User: How can a nanobody hold a surface where greasy side chains lie among acidic ones? The target is a HigA family addiction module antidote protein from Bacteroidota, and its helices present V25, M28, F79 and M83 alongside E24, E29, E31 and D86.

The target sequence is: MSTYKVIGNDGRELRPAFPTHPGEVLEMELEARELKKSSFAMDLRMYPSHFSDILKGRRGISAAIALKLEKALGIDAAFWLRMQMDYDLAIERQKLVEA

The starting nanobody is: EVQLVESGGGLVQPGGSLRLSCAASGGTFGGGLMGWFRQAPGKEREFVAAIGWGYEYRAYADSVKGRFTISADNSKNTAYLQMNSLKPEDTAVYYCAKSGPGGGRDWGQGTLVTVSS

Co-folded model of the target and the binder:
Amino acid sequence: MSTYKVIGNDGRELRPAFPTHPGEVLEMELEARELKKSSFAMDLRMYPSHFSDILKGRRGISAAIALKLEKALGIDAAFWLRMQMDYDLAIERQKLVEA
Amino acid sequence: EVQLVESGGGLVQPGGSLRLSCAASGGTFGGGLMGWFRQAPGKEREFVAAIGWGYEYRAYADSVKGRFTISADNSKNTAYLQMNSLKPEDTAVYYCAKSGPGGGRDWGQGTLVTVSS
């Protein structure tokens, strides 16, 4: 698979958007609701270190976690899983392009 | 590296409106989260609003819901915060920030909003 630049109509290089890990959205949602990270992790019955890894993008959101977030935050599990899927695919596609 | 520049702050009467802008340059802007934060004198910095490109995601602090609207113009690499029905409690330096993987944030220099009679 070859790598190439995409040039927009104005002659400027268009670059792929950096993929967003759902942990970034989750962190913003907790801040918006003034929820403390450690207390929220405990409410989900999750070790704080595991939850921290999700927020920092080191660990993905599973279907089980997505359902917990849906119940706790009222945000559909599908939203979380779609973001995770897009992130995972973008990372793996970059590996194929660089190979 | 992304450089963020806020503008649009000023002095306004209670009930008034302002629109803040956050222009990004020097890097990739789309696909990430852009947020607004504020800090009043003597207080901790607090979250105001965030927007996520590509997912129609917007979040607002409870204190500003219904009064503030976040938006973006990707063709200009600019995010906006429309602030309506302003109150003295909204007085603060407003910062835009861009979040990225690993939990780091790039911050702008801030723009002062003063709401006073």

Model: It has to cover the nonpolar surface without burying carboxylates that lack partners. In the starting model, binder L33, F37, F47 and A50 gather around target M28. In CDR2, binder Y55 and Y57 hydrogen-bond to target D86 and E29 respectively, while R105 in CDR3 forms a salt bridge with target E31. Numbering runs sequentially along each chain, without an antibody scheme.

All structures and binding changes here are computed predictions, unconfirmed by measurement.

User: Taking the start as the running best, what does Y55D do to the binder?

Model: Predicted affinity falls sharply. The tyrosine lies against target R82, M83 and D86 and hydrogen-bonds to D86, whereas the variant cannot be placed reliably on the target. Aspartate probably fails to cover the methionine and brings a negative charge toward another acid.

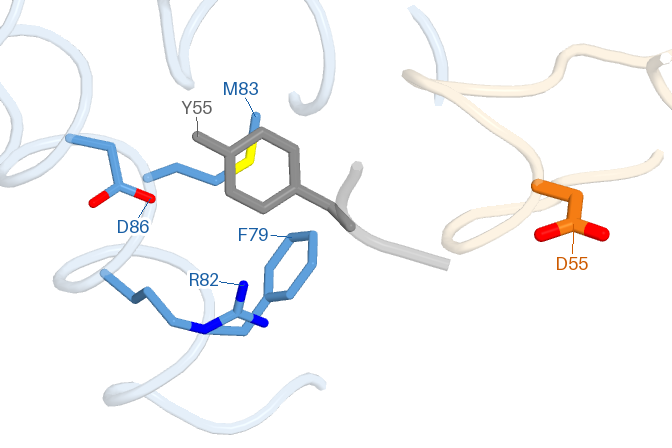
Y55D is laid onto the earlier design's pose near target F79, R82, M83 and D86, with the old side chain gray, the new one orange and target residues blue. These views use one predicted model apiece and draw its polar contacts as dashes; a bond that most other predictions lack is treated as absent in the text.

User: What about T28V in CDR1?

Model: It is predicted to be harmless, with no real gain. Threonine grazes target R15, P16 and A17, and valine rests more fully against R15 and A17. Swapping a hydroxyl for a methyl seems to matter little beside this loop, so the running best keeps threonine.

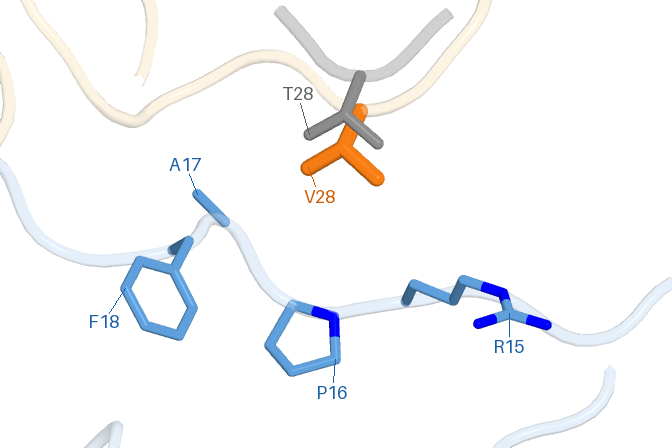
T28V is shown with target R15, P16, A17 and F18.

User: And G30Y, in the same binder loop?

Model: Predicted affinity rises, and this variant becomes the running best. Glycine only brushes target A17, but tyrosine reaches V6 and P16, whose nonpolar surfaces suit an aromatic ring. Elsewhere, binder T28 settles against target P16, binder L33 against target T20, and binder Y55 against target F79. The ring may both cover new surface and seat its neighbours better.

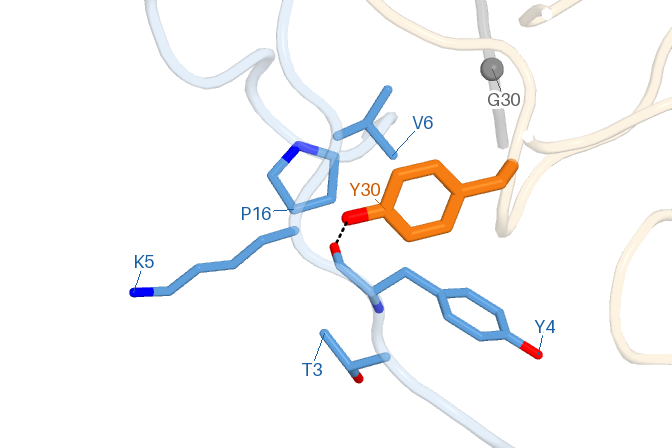
G30Y is shown with target T3, Y4, K5, V6 and P16.

User: How does G100R in CDR3 fare?

Model: Predicted affinity is essentially unchanged, and the edit is set aside. Glycine skims target E24, yet arginine finds no lasting partner, and binder F37 loses contact with target M28. A positive charge near an acidic surface does not guarantee a salt bridge.

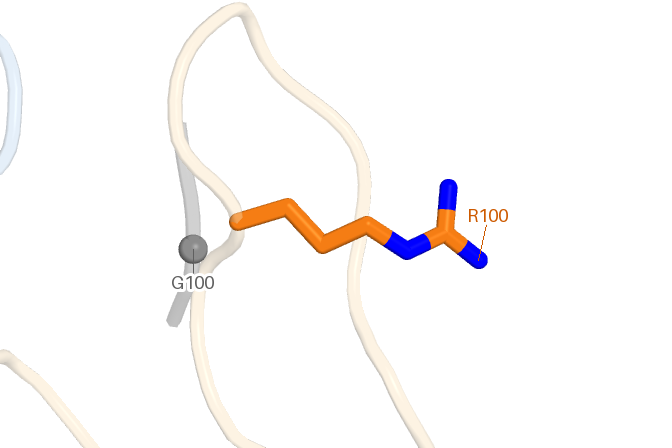
G100R is shown with no target residue close enough to be drawn.

User: What happens with G31L?

Model: The modelled interface neither improves nor deteriorates appreciably. In the running best, this CDR1 glycine lightly touches target F18, P19 and T20, while leucine only grazes A17. The neighbouring contacts that arrived with Y30, to target P16, T20 and F79, also disappear. Leucine apparently finds no pocket to fill, and it is not kept.

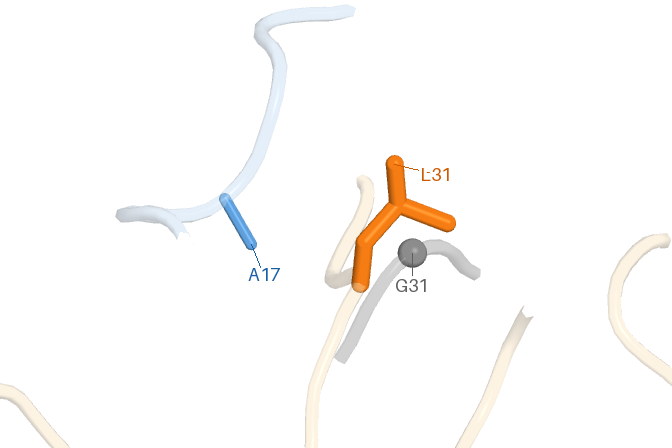
G31L is shown with target A17.

User: Suppose G27K, Y57F and G100S come together?

Model: The combination is expected to hurt badly, and it yields no trustworthy bound arrangement. Beforehand, binder G27 and G100 just brush target L14 and E24 respectively, while binder Y57 lies against target V25, E29 and F79. Phenylalanine lacks the hydroxyl that bonds to E29, a plausible cost, but replacing the glycines could also disturb their loops. This variant cannot separate those effects.

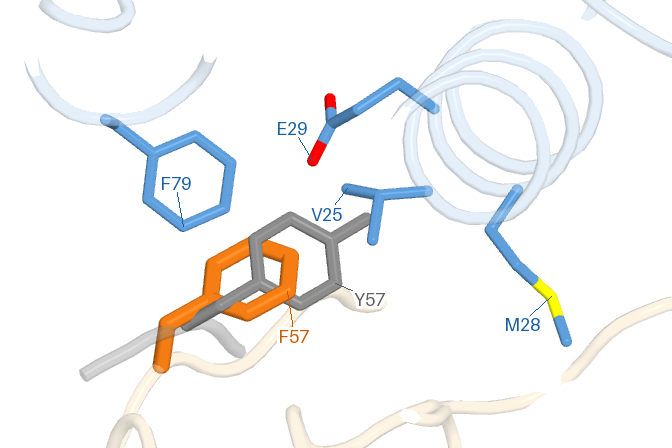
Y57F is laid onto the earlier design's pose near target V25, M28, E29 and F79.

User: What about Y55K with P101Y and R105L?

Model: Predicted affinity decreases steeply, again without a dependable binding geometry. The edits remove the Y55 ring from target F79 and M83, replace the proline resting on target F18, and eliminate the arginine paired with target E31. Lysine could in principle pair with D86, but it offers no broad aromatic face. No single edit can be assigned the blame.

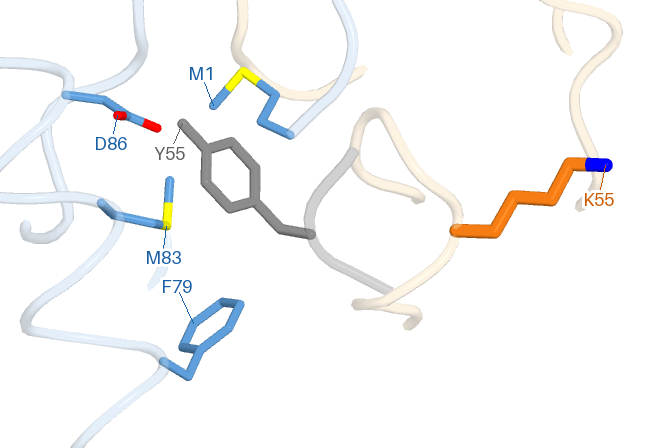
Y55K is laid onto the earlier design's pose near target M1, F79, M83 and D86.

User: And R105S alone?

Model: This edit is predicted to be harmful. Arginine forms the salt bridge with target E31, whereas serine makes no persistent contact. The binder shifts, its Y30 leaving target P16 and its F37 leaving target M28. The long, charged side chain therefore seems to help position the whole nanobody, and R105 stays.

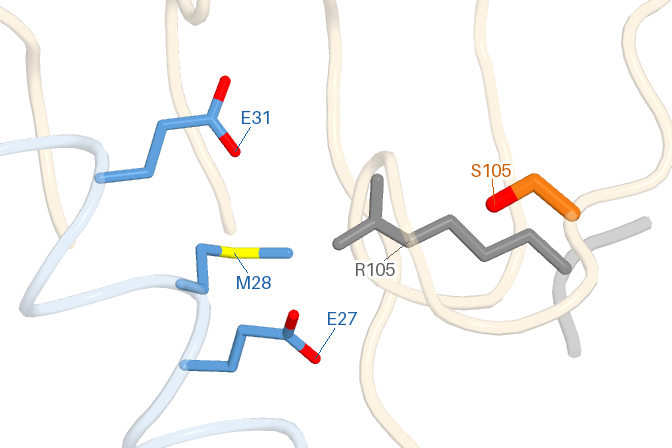
R105S is shown with target E27, M28 and E31.

User: How do L33I and Y57W do as a pair?

Model: The modelled interface deteriorates, so neither is adopted. Binder L33 contacts target T20, E24, V25 and M28, with a backbone hydrogen bond to T20. Isoleucine gives up that bond and E24 while reaching M83. Tryptophan keeps the tyrosine's partners, including the hydrogen bond to E29, and adds M28.

However, binder Y30 loses target P16 and binder F37 loses target M28. The altered shapes may unsettle the surrounding fit, though either edit could be responsible.

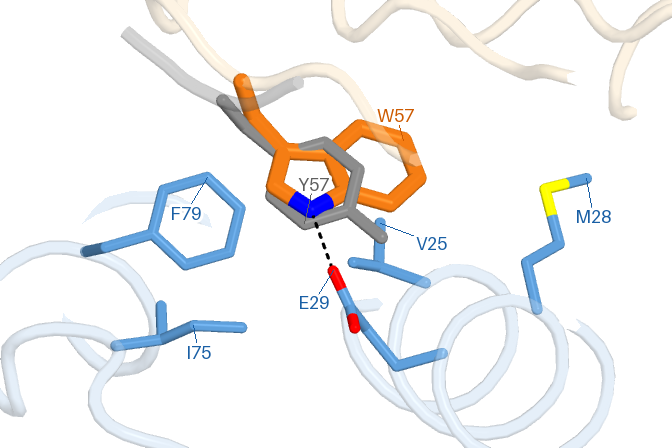
Y57W is shown with target V25, M28, E29, I75 and F79.

User: What comes of G31N with G52L?

Model: Predicted affinity increases, making this the running best. Binder N31 makes a backbone hydrogen bond to target T20, where glycine had only a glancing contact. In CDR2, G52 has no regular partner, but leucine reaches target T20 and M83.

Covering the methionine with an aliphatic side chain is a plausible gain, although the credit belongs to the pair. The gain comes despite binder T28 and Y30 losing target P16, and binder L33 losing target T20.

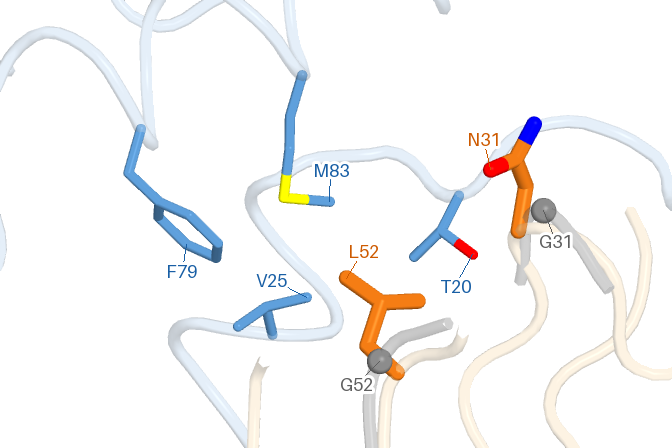
G31N and G52L are shown with target T20, V25, F79 and M83.

User: What does Y57F do by itself?

Model: It is expected to hurt. Phenylalanine still lies against target V25, E29 and F79 and adds I75, while binder L52 gains target V25. What disappears is the hydrogen bond to E29. The extra nonpolar contact apparently cannot compensate for covering a carboxylate without giving it a donor, so tyrosine remains.

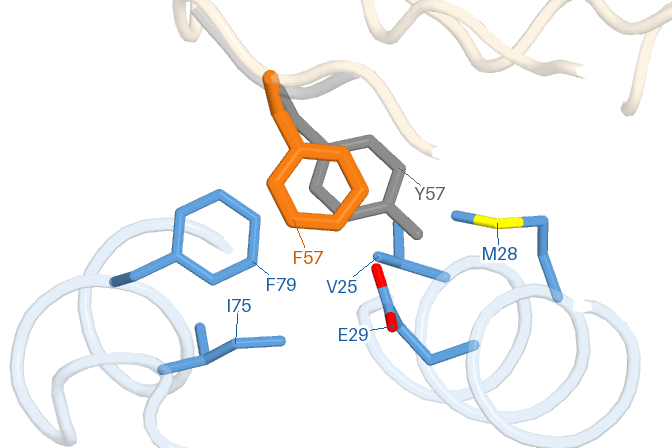
Y57F is shown with target V25, M28, E29, I75 and F79.

User: And L33I, L52F and S99N together?

Model: Predicted affinity falls by a wide margin, and the running best stands. Binder I33 retains leucine's contacts with target E24, V25 and M28. Binder F52 keeps target T20 and M83 and adds V25, while N99 grazes target M28 as well as the E24 that serine brushed. These contacts do not explain the loss. Crowding is possible, but the edit responsible is unknown.

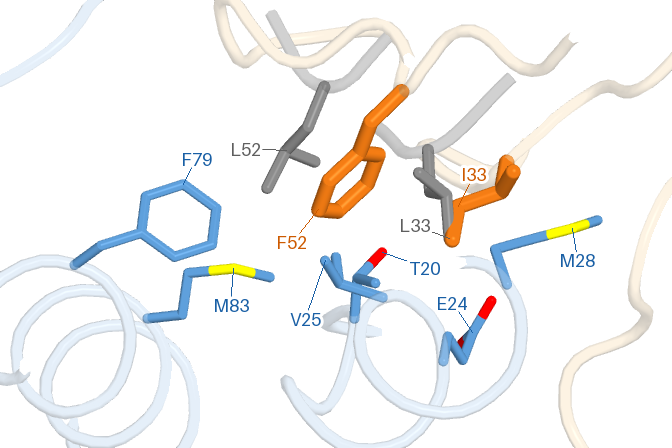
L33I and L52F are shown with target T20, E24, V25, M28, F79 and M83.

User: What about W53E in CDR2?

Model: The edit is predicted to be helpful and joins the running best. Neither tryptophan nor glutamate has a consistent target contact, so the interface offers no direct explanation. Replacing an unused hydrophobic ring with a polar group might favor the loop's conformation, but that is conjecture.

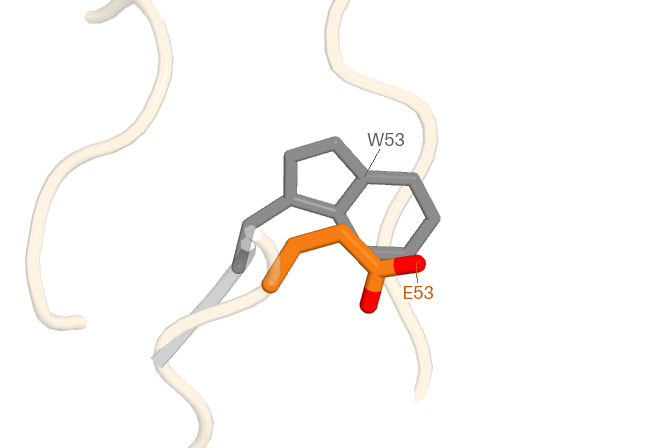
W53E is shown with no target residue close enough to be drawn.

User: How about G32N with P101L?

Model: Predicted affinity holds about level, and the pair is not carried forward. Binder N32 adds a light touch on target A17 to glycine's slight contact with T20. Binder P101 skims target E24 and K56, whereas leucine engages nothing steadily. Binder F37 gains target E31. These marginal changes may be unimportant or may cancel out.

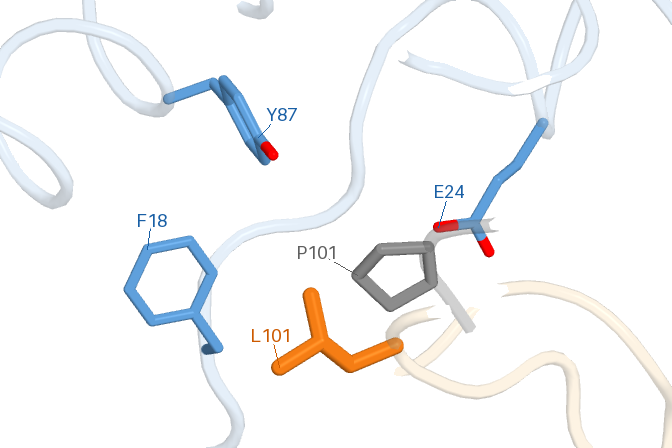
P101L is shown with target F18, E24 and Y87.

User: What is the effect of F29I, G32S and G100R?

Model: The modelled interface improves, and all three enter the running best. Binder I29 drops phenylalanine's faint contacts with target R15 and A17. Binder S32 grazes target A17 as well as T20, and R100 merely brushes target E24, as glycine did.

The clearer changes are nearby: binder Y30 gains target L14 and R15, and binder L33 regains target T20, although binder A50 loses target M28. CDR1 may be seating better. G100R alone made little difference in an earlier background, but its share here cannot be isolated.

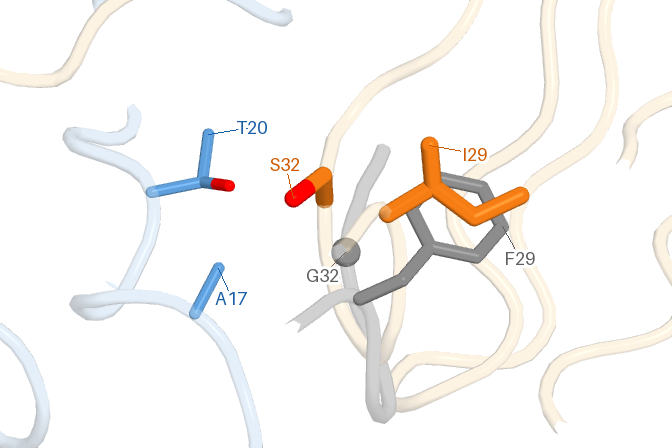
F29I and G32S are shown with target A17 and T20.

User: And L33F?

Model: Predicted affinity decreases, so leucine stays. Phenylalanine touches the same target residues, T20, E24, V25 and M28. Binder A50 recovers target M28 and binder E46 moves away from the like-charged target E34, but binder F37 loses target E31. The contacts give no clear cause, though a rigid ring may fit this central position less well.

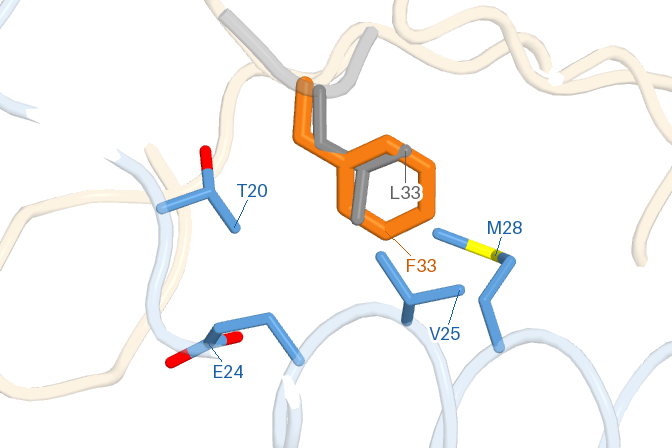
L33F is shown with target T20, E24, V25 and M28.

User: Which design is best overall, and what does this target want from a binder?

Model: The best carries F29I, G30Y, G31N, G32S, G52L, W53E and G100R. Its modelled interface is confident, and its predicted affinity is far above that of the start.

Its sequence is: EVQLVESGGGLVQPGGSLRLSCAASGGTIYNSLMGWFRQAPGKEREFVAAILEGYEYRAYADSVKGRFTISADNSKNTAYLQMNSLKPEDTAVYYCAKSRPGGGRDWGQGTLVTVSS

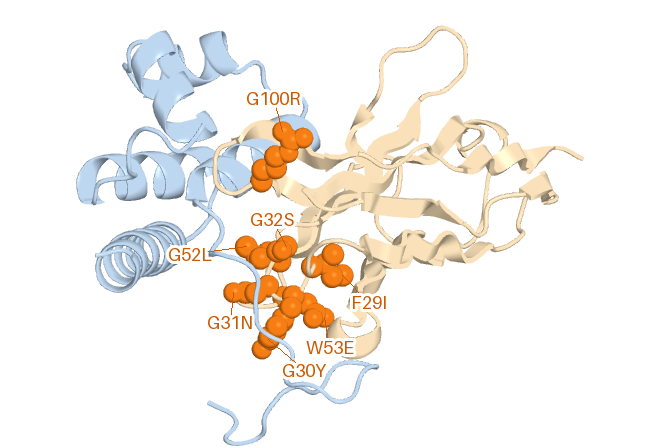
The whole final complex is shown with the target pale blue, the binder pale orange and side chains that differ from the start as orange spheres.

The predictions favor a nonpolar centre, with binder L33, F37 and F47 around target M28, and binder L52, introduced together with N31, on target M83. They favor an aromatic residue at binder position 30, where tyrosine covers target V6, L14, R15 and P16 and shares a backbone hydrogen bond with A17.

At the acidic rim, they favor side chains that supply polar partners. Binder Y55 and Y57 bond to target D86 and E29 while their rings cover F79 and its neighbours, and binder R105 pairs with target E31. Binder position 53 does better with glutamate than tryptophan, for unclear reasons.

The changes to avoid are aspartate at binder position 55, loss of the Y57 hydroxyl, a short neutral replacement for R105, and phenylalanine at 33. Isoleucine at 33 is also suspect, though it appears only alongside other edits. Added bulk is favored only where it fits and leaves those polar partnerships intact.